Our target is a phosphoesterase from Planctomycetota, or possibly one domain of it: MRADTRSGTTRRIHPAGLDDREGNPVLIGVLSDSHGDAQATARAVAALIAHGSEVLLHLGDICGDDVIDELVGHSSRIVFGNCDCNIDVLTQYAIGVGLQVDHPMGVIRVDGRRIAFTHGDNAGLMQQALDDGVDYLLHGHTHTVSDRHVGDTRVLCPGALHRATRYTCALLDPAHDRVRWLEIDTWTPHD

Our starting point is a 63-residue minibinder: SEAENKALRNALKFFRERGIPLTIEDVDQLARGEDPEPFSLEDLPPEDQEQARAILEEYRRRQ

A model of the two together, with the target as the first chain:
Amino acid sequence: MRADTRSGTTRRIHPAGLDDREGNPVLIGVLSDSHGDAQATARAVAALIAHGSEVLLHLGDICGDDVIDELVGHSSRIVFGNCDCNIDVLTQYAIGVGLQVDHPMGVIRVDGRRIAFTHGDNAGLMQQALDDGVDYLLHGHTHTVSDRHVGDTRVLCPGALHRATRYTCALLDPAHDRVRWLEIDTWTPHD
Amino acid sequence: SEAENKALRNALKFFRERGIPLTIEDVDQLARGEDPEPFSLEDLPPEDQEQARAILEEYRRRQ
Repeated sequence: MRADTRSGTTRRIHPAGLDDREGNPVLIGVLSDSHGDAQATARAVAALIAHGSEVLLHLGDICGDDVIDELVGHSSRIVFGNCDCNIDVLTQYAIGVGLQVDHPMGVIRVDGRRIAFTHGDNAGLMQQALDDGVDYLLHGHTHTVSDRHVGDTRVLCPGALHRATRYTCALLDPAHDRVRWLEIDTWTPHD
Repeated sequence: SEAENKALRNALKFFRERGIPLTIEDVDQLARGEDPEPFSLEDLPPEDQEQARAILEEYRRRQ
């Protein structure tokens, strides 16, 4: 295992993900299905960062560089959805502005918890993650908040930031097996 | 810092809206007064050049 040795606070990095350090849980911000709505995406990111997210996962249907821009400056990983066009071009832009592209499926590890994330439109990938026995399977696509167990895997959808009754994202605390849902329609960063 | 991130995002948006999708490295070069090939600030109309320099200076100041 190789540790990240950048100056300042050193975080031990497992090859597949992030570890909790010194008893502080690593909180993961999960958002999806922006469908080109950069303003809704910005509100979701602001909410997730304000609630302590250290990693942002966007689960696809990004649909534009202006949405990618809203993820810049954070530890952000993305996959693409079925509505994302010109994936090679989007990938080139995302990498150039500092995002990590894990398309079509990413896996990270936090405190021994394995977290797979993919858009959810590919049933084979969803089943592969379940067969691999991940602790969490995060998906978008349905535009519906969901929290279910399939065997020992917790399967979560953060909801959507477009074409949904309420616009939501999720804050995941793998160390404590806790999920918080944030409605971004009613959240403001400076109230 | 979030102020630095916001300034970076503003710079990226400014250029992208004008058809110039820059990388972070490109923006950093511009903030240092270096043109990232093949793009040059002089490719912009003069009024956009003035605005670009103001946006880039704000980014540099926040770094």

The site on the target includes a helical, acidic stretch (Asp65, Asp66, Asp69, Glu70), a loop (Val72, Gly73, His74) and another helix bearing Tyr93, Gly96 and Val97. The binder meets it with helix 1, the following loop and the start of helix 2. All our structures are models, and every verdict on binding is a prediction drawn from them, not a measurement.

We begin with N5K+I24L+D28N. The binder's Asn5, in helix 1, hydrogen-bonds to the backbone of target Gly73. In helix 2, Ile24 rests on Val97 and forms a backbone hydrogen bond with Gly96, while Asp28 has no lasting contact. Versus the starting design, this variant is predicted to be the weaker binder. It finds no reliable pose, and we cannot separate the three mutations, so the original stays.

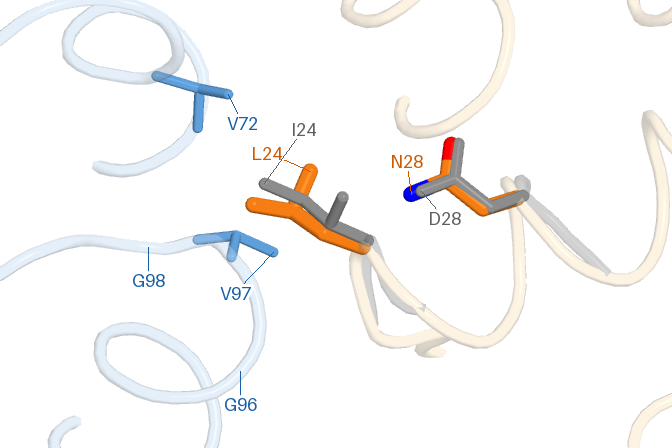
I24L and D28N overlaid on the earlier pose near Val72, Gly96 and Val97, with old side chains gray, new ones orange and target residues blue. In every panel, a dashed line is a polar contact in that particular model; the description keeps to bonds found in a majority of the models.

Now L12I. The binder's Leu12, in helix 1, lies against target Val72 and Val97. Predicted binding moves sharply upward, and this becomes the current lead. Ile12 keeps only Val97, but the binder's Arg9 gains a hydrogen bond to His74, and its Lys13 and Arg16 settle against Asp69. Isoleucine is just as hydrophobic but branches nearer the backbone, which may seat the whole helix better.

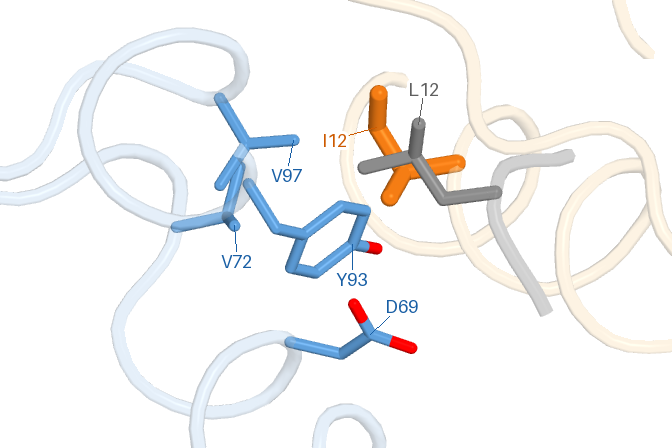
L12I beside target Asp69, Val72, Tyr93 and Val97.

Next is D28N+R62L, in binder helices 2 and 3, where neither residue touches the target consistently. Swap these in and the binder is expected to bind about like the current lead. The new side chains also stay clear of the target, which probably explains the tie. We keep neither.

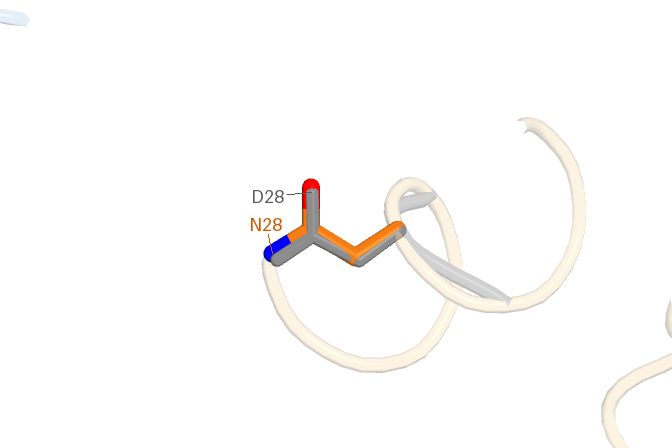
D28N, with the old binder overlaid on the new pose and no target residue close enough to draw.

Consider I12Q+L22M+I24V. The binder's Ile12 and Ile24 both lean on target Val97, and Leu22, in the loop, grazes it. Against the current lead, this is predicted to be a far weaker binder, with no convincing pose. A polar glutamine and a shorter valine could each thin the hydrophobic cover over Val97, though no mutation is isolated.

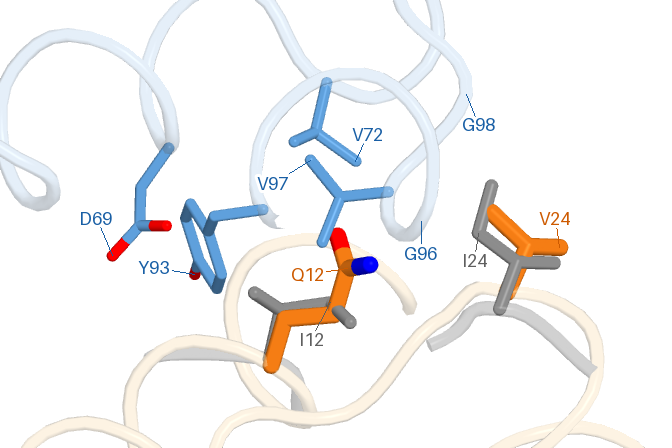
I12Q and I24V overlaid on the earlier pose near target Val72, Gly96 and Val97.

With L8Y+I12M+R16N we stay in helix 1. The binder's Leu8 touches target Val72, and Ile12 touches Val97. Arg16 lies along Asp65, Asp66 and Tyr93 and forms a salt bridge with Asp69. Predicted binding goes steeply downward, and no dependable pose emerges. Asparagine has neither arginine's charge nor its reach, but the reshaped hydrophobic side chains may matter too.

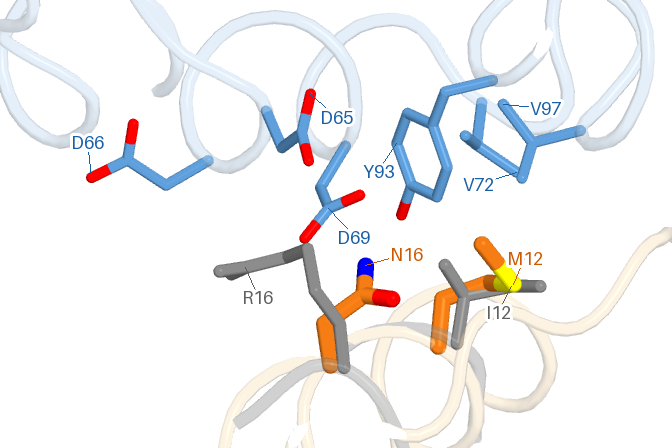
R16N and I12M overlaid on the earlier pose near target Asp65, Asp69, Tyr93 and Val97.

Then comes R9K+I12N+R16H. The binder's Arg9 lies against target Glu70 and hydrogen-bonds to His74 and the Val72 backbone, while Ile12 covers Val97 and Arg16 pairs with Asp69. Make these swaps and we expect a much weaker binder. The model cannot place it with confidence. Losing both guanidinium groups and putting an amide against a valine are all plausible causes.

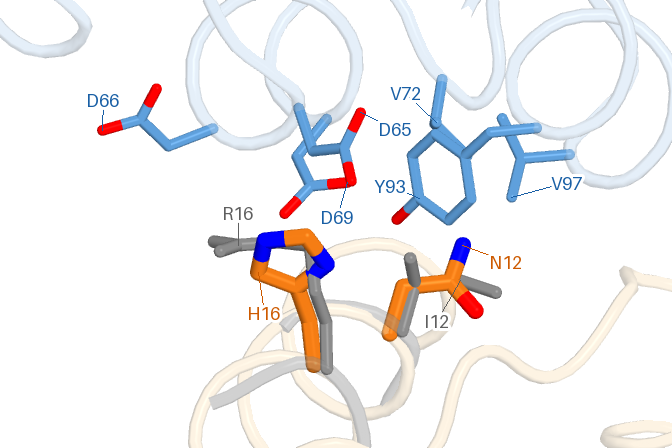
R16H and I12N overlaid on the earlier pose near target Asp66, Asp69 and Val97.

Take I24N by itself. The binder's Ile24 supplies the backbone bond to target Gly96 and packing against Val97. Versus the current lead, this variant is predicted to bind far more weakly, with no trustworthy pose. Asparagine offers the same backbone groups, so the likely trouble is a polar side chain on a hydrophobic surface.

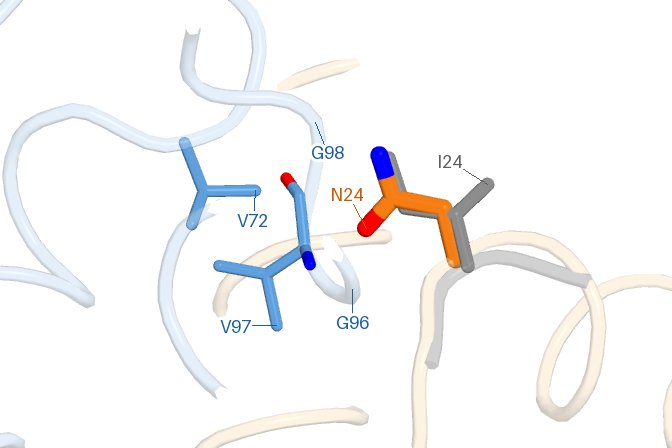
I24N overlaid on the earlier pose near target Val72, Gly96, Val97 and Gly98.

Now K6E+I24L+D28N. The binder's Lys6, in helix 1, and Asp28 make no steady contact, while Ile24 sits at target Gly96 and Val97. Predicted binding heads upward, and all three mutations enter the current lead. Leu24 keeps both contacts and also reaches Gly98, while Glu6 and Asn28 stay off the target. The extra packing may help, but we cannot assign credit. Two of these mutations appeared in our first design, which casts suspicion on N5K there, although that design also had Leu12 and Lys6.

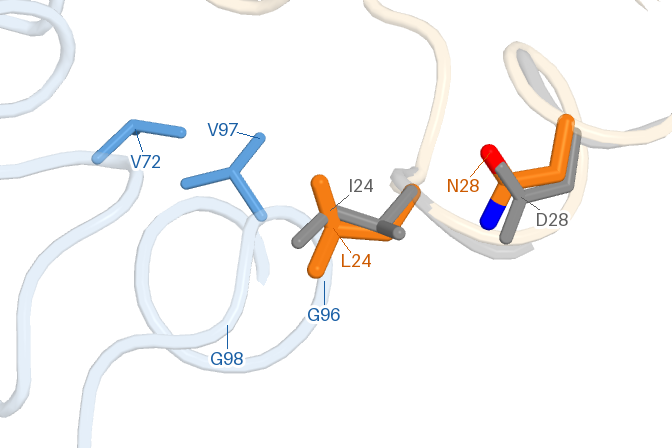
I24L and D28N, with target Val72, Gly96, Val97 and Gly98.

We turn to K13R+D26K. The binder's Lys13, in helix 1, touches target Asp69 and by now forms a salt bridge with Glu70. Asp26, in helix 2, has no regular partner. Swap these in and the binder is predicted to be stronger, so we carry both forward. Arg13 keeps lysine's partners, Lys26 finds none, and Leu24 loses Gly98, so the contacts do not explain the gain. Arginine's broader charged group, or more positive charge facing an acidic site, might contribute.

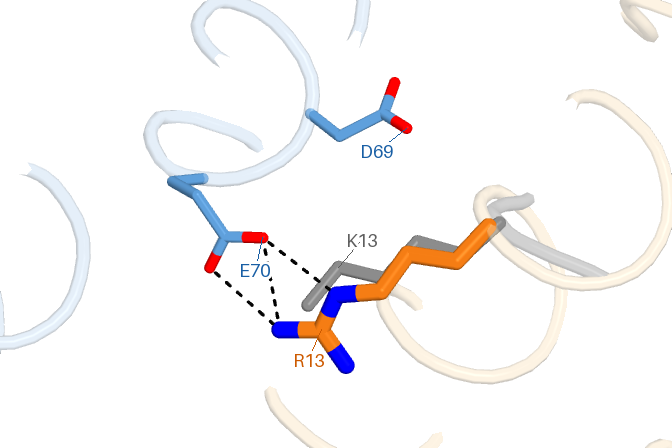
K13R beside target Asp69 and Glu70.

Next, L8Y+R13K changes the binder's Leu8, on target Val72, and Arg13, on Asp69 and Glu70. Beside the current lead, this is predicted to be much the weaker binder, and its pose is uncertain. Lysine served at position 13 in earlier leads, so tyrosine is the likelier culprit, perhaps too bulky beside Val72.

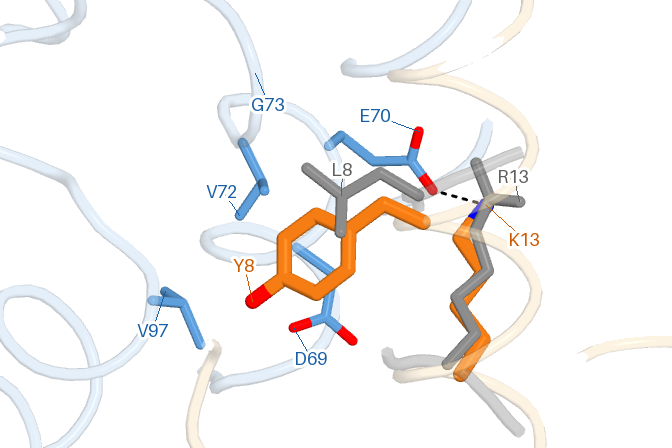
R13K and L8Y near target Asp69, Glu70, Val72 and Gly73.

Consider I12L+R16Y. In the current lead, Ile12 touches both target Val72 and Val97, and Arg16 forms salt bridges with Asp65 and Asp69. The computed direction for binding is sharply downward, with no credible pose. Leucine undoes an earlier gain and tyrosine cannot form salt bridges, so both probably cost something.

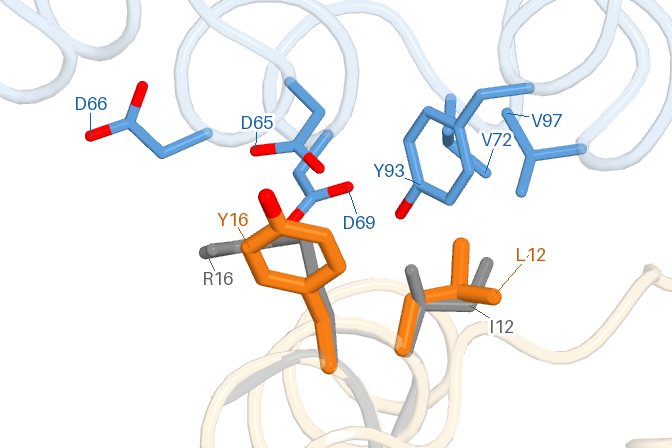
R16Y and I12L overlaid on the earlier pose near target Asp65, Asp69, Val72 and Val97.

Then we have E2K+N5Y+I20M. The binder's Glu2, in helix 1, brushes target Ile49 and His74, Asn5 bonds to the Gly73 backbone, and Ile20, in the loop, has no steady contact. With these in place, we expect far weaker binding. No firm pose appears. As in our first design, a larger residue replaces Asn5, which suggests, without proving, that a compact amide suits this spot.

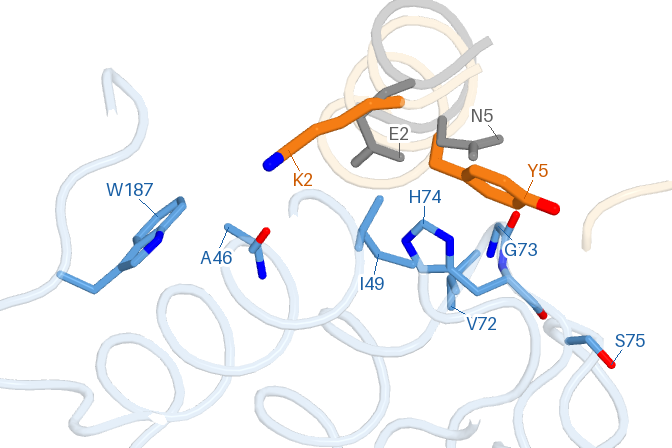
N5Y and E2K overlaid on the earlier pose near target Ile49, Gly73 and His74.

In R16K+T23S+L24A, we change the binder's Arg16 at the target's aspartates, loop residue Thr23 on Gly96, and Leu24 at Gly96 and Val97. Versus the current lead, this variant is predicted to be far weaker, and it has no secure pose. Lysine keeps the charge but may span the aspartates poorly, while serine and alanine offer less surface for packing. Any of these could be responsible.

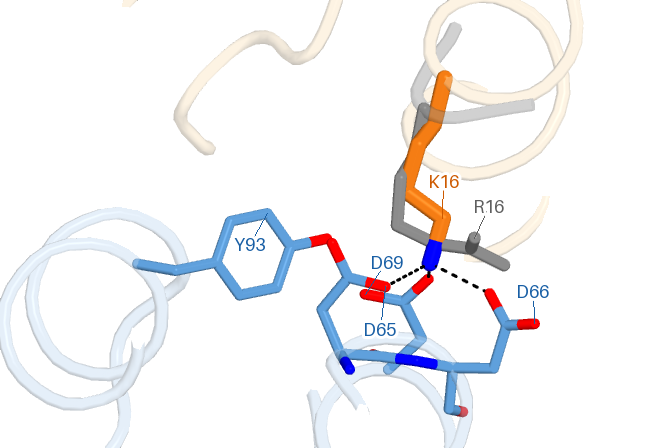
R16K near target Asp65, Asp66, Asp69 and Tyr93.

Now R9F alone. The binder's Arg9 rests on target Glu70 and Val72 and hydrogen-bonds to His74 and the Val72 backbone. Predicted binding falls steeply, leaving no reliable pose. Phenylalanine's ring cannot make those hydrogen bonds, which suggests that hydrophobic bulk is no substitute here.

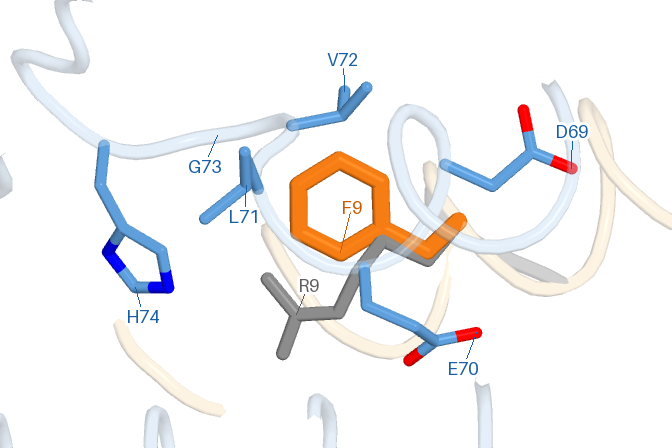
R9F overlaid on the earlier pose near target Glu70, Val72 and His74.

And take R16Q. The binder's Arg16 pairs with target Asp65 and Asp69 and lies against Asp66 and Tyr93. Swap in glutamine and we get a much weaker predicted binder, with no convincing pose. Glutamine can hydrogen-bond but is shorter and neutral, so this acidic patch appears to need charge and reach.

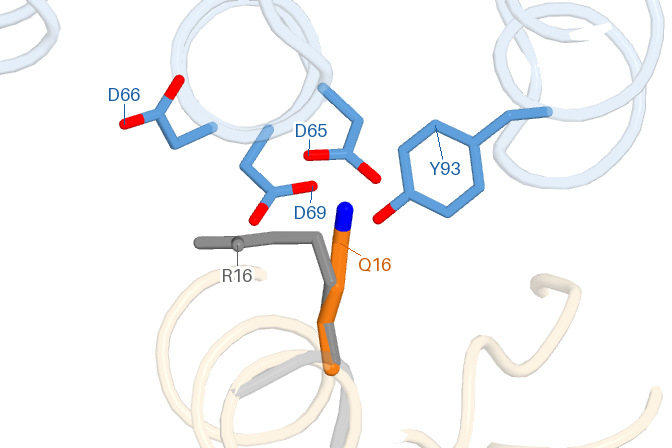
R16Q overlaid on the earlier pose near target Asp65, Asp66, Asp69 and Tyr93.

Our best design therefore carries K6E+L12I+K13R+I24L+D26K+D28N. It has a confidently modelled interface and is predicted to bind far better than the start.

Here is its sequence: SEAENEALRNAIRFFRERGIPLTLEKVNQLARGEDPEPFSLEDLPPEDQEQARAILEEYRRRQ

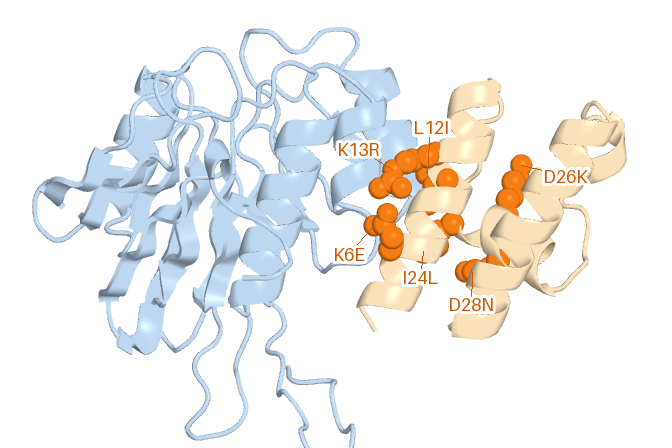
The final complex, with the target pale blue, the binder pale orange and side chains that differ from the start as orange spheres.

So what does this target want? The predictions favor long, positive side chains along helix 1: binder Arg16 for target Asp65 and Asp69, Arg9 for His74 and the Val72 backbone, and arginine or lysine at 13 for Glu70. Over Val72 and Val97 they favor aliphatic residues: Leu8, isoleucine rather than leucine at 12, and leucine or isoleucine at 24, whose backbone bonds to Gly96. At the edges, the best design retains Asn5 at Gly73, Pro21 on Tyr93 and Thr23 on Gly96.

The predictions argue most directly against a polar residue at 24 and against trading Arg9 or Arg16 for a neutral one. Less certainly, since those mutations came in groups, they also discourage polar residues at 12, smaller ones at 24 and bulkier ones at 5 and 8.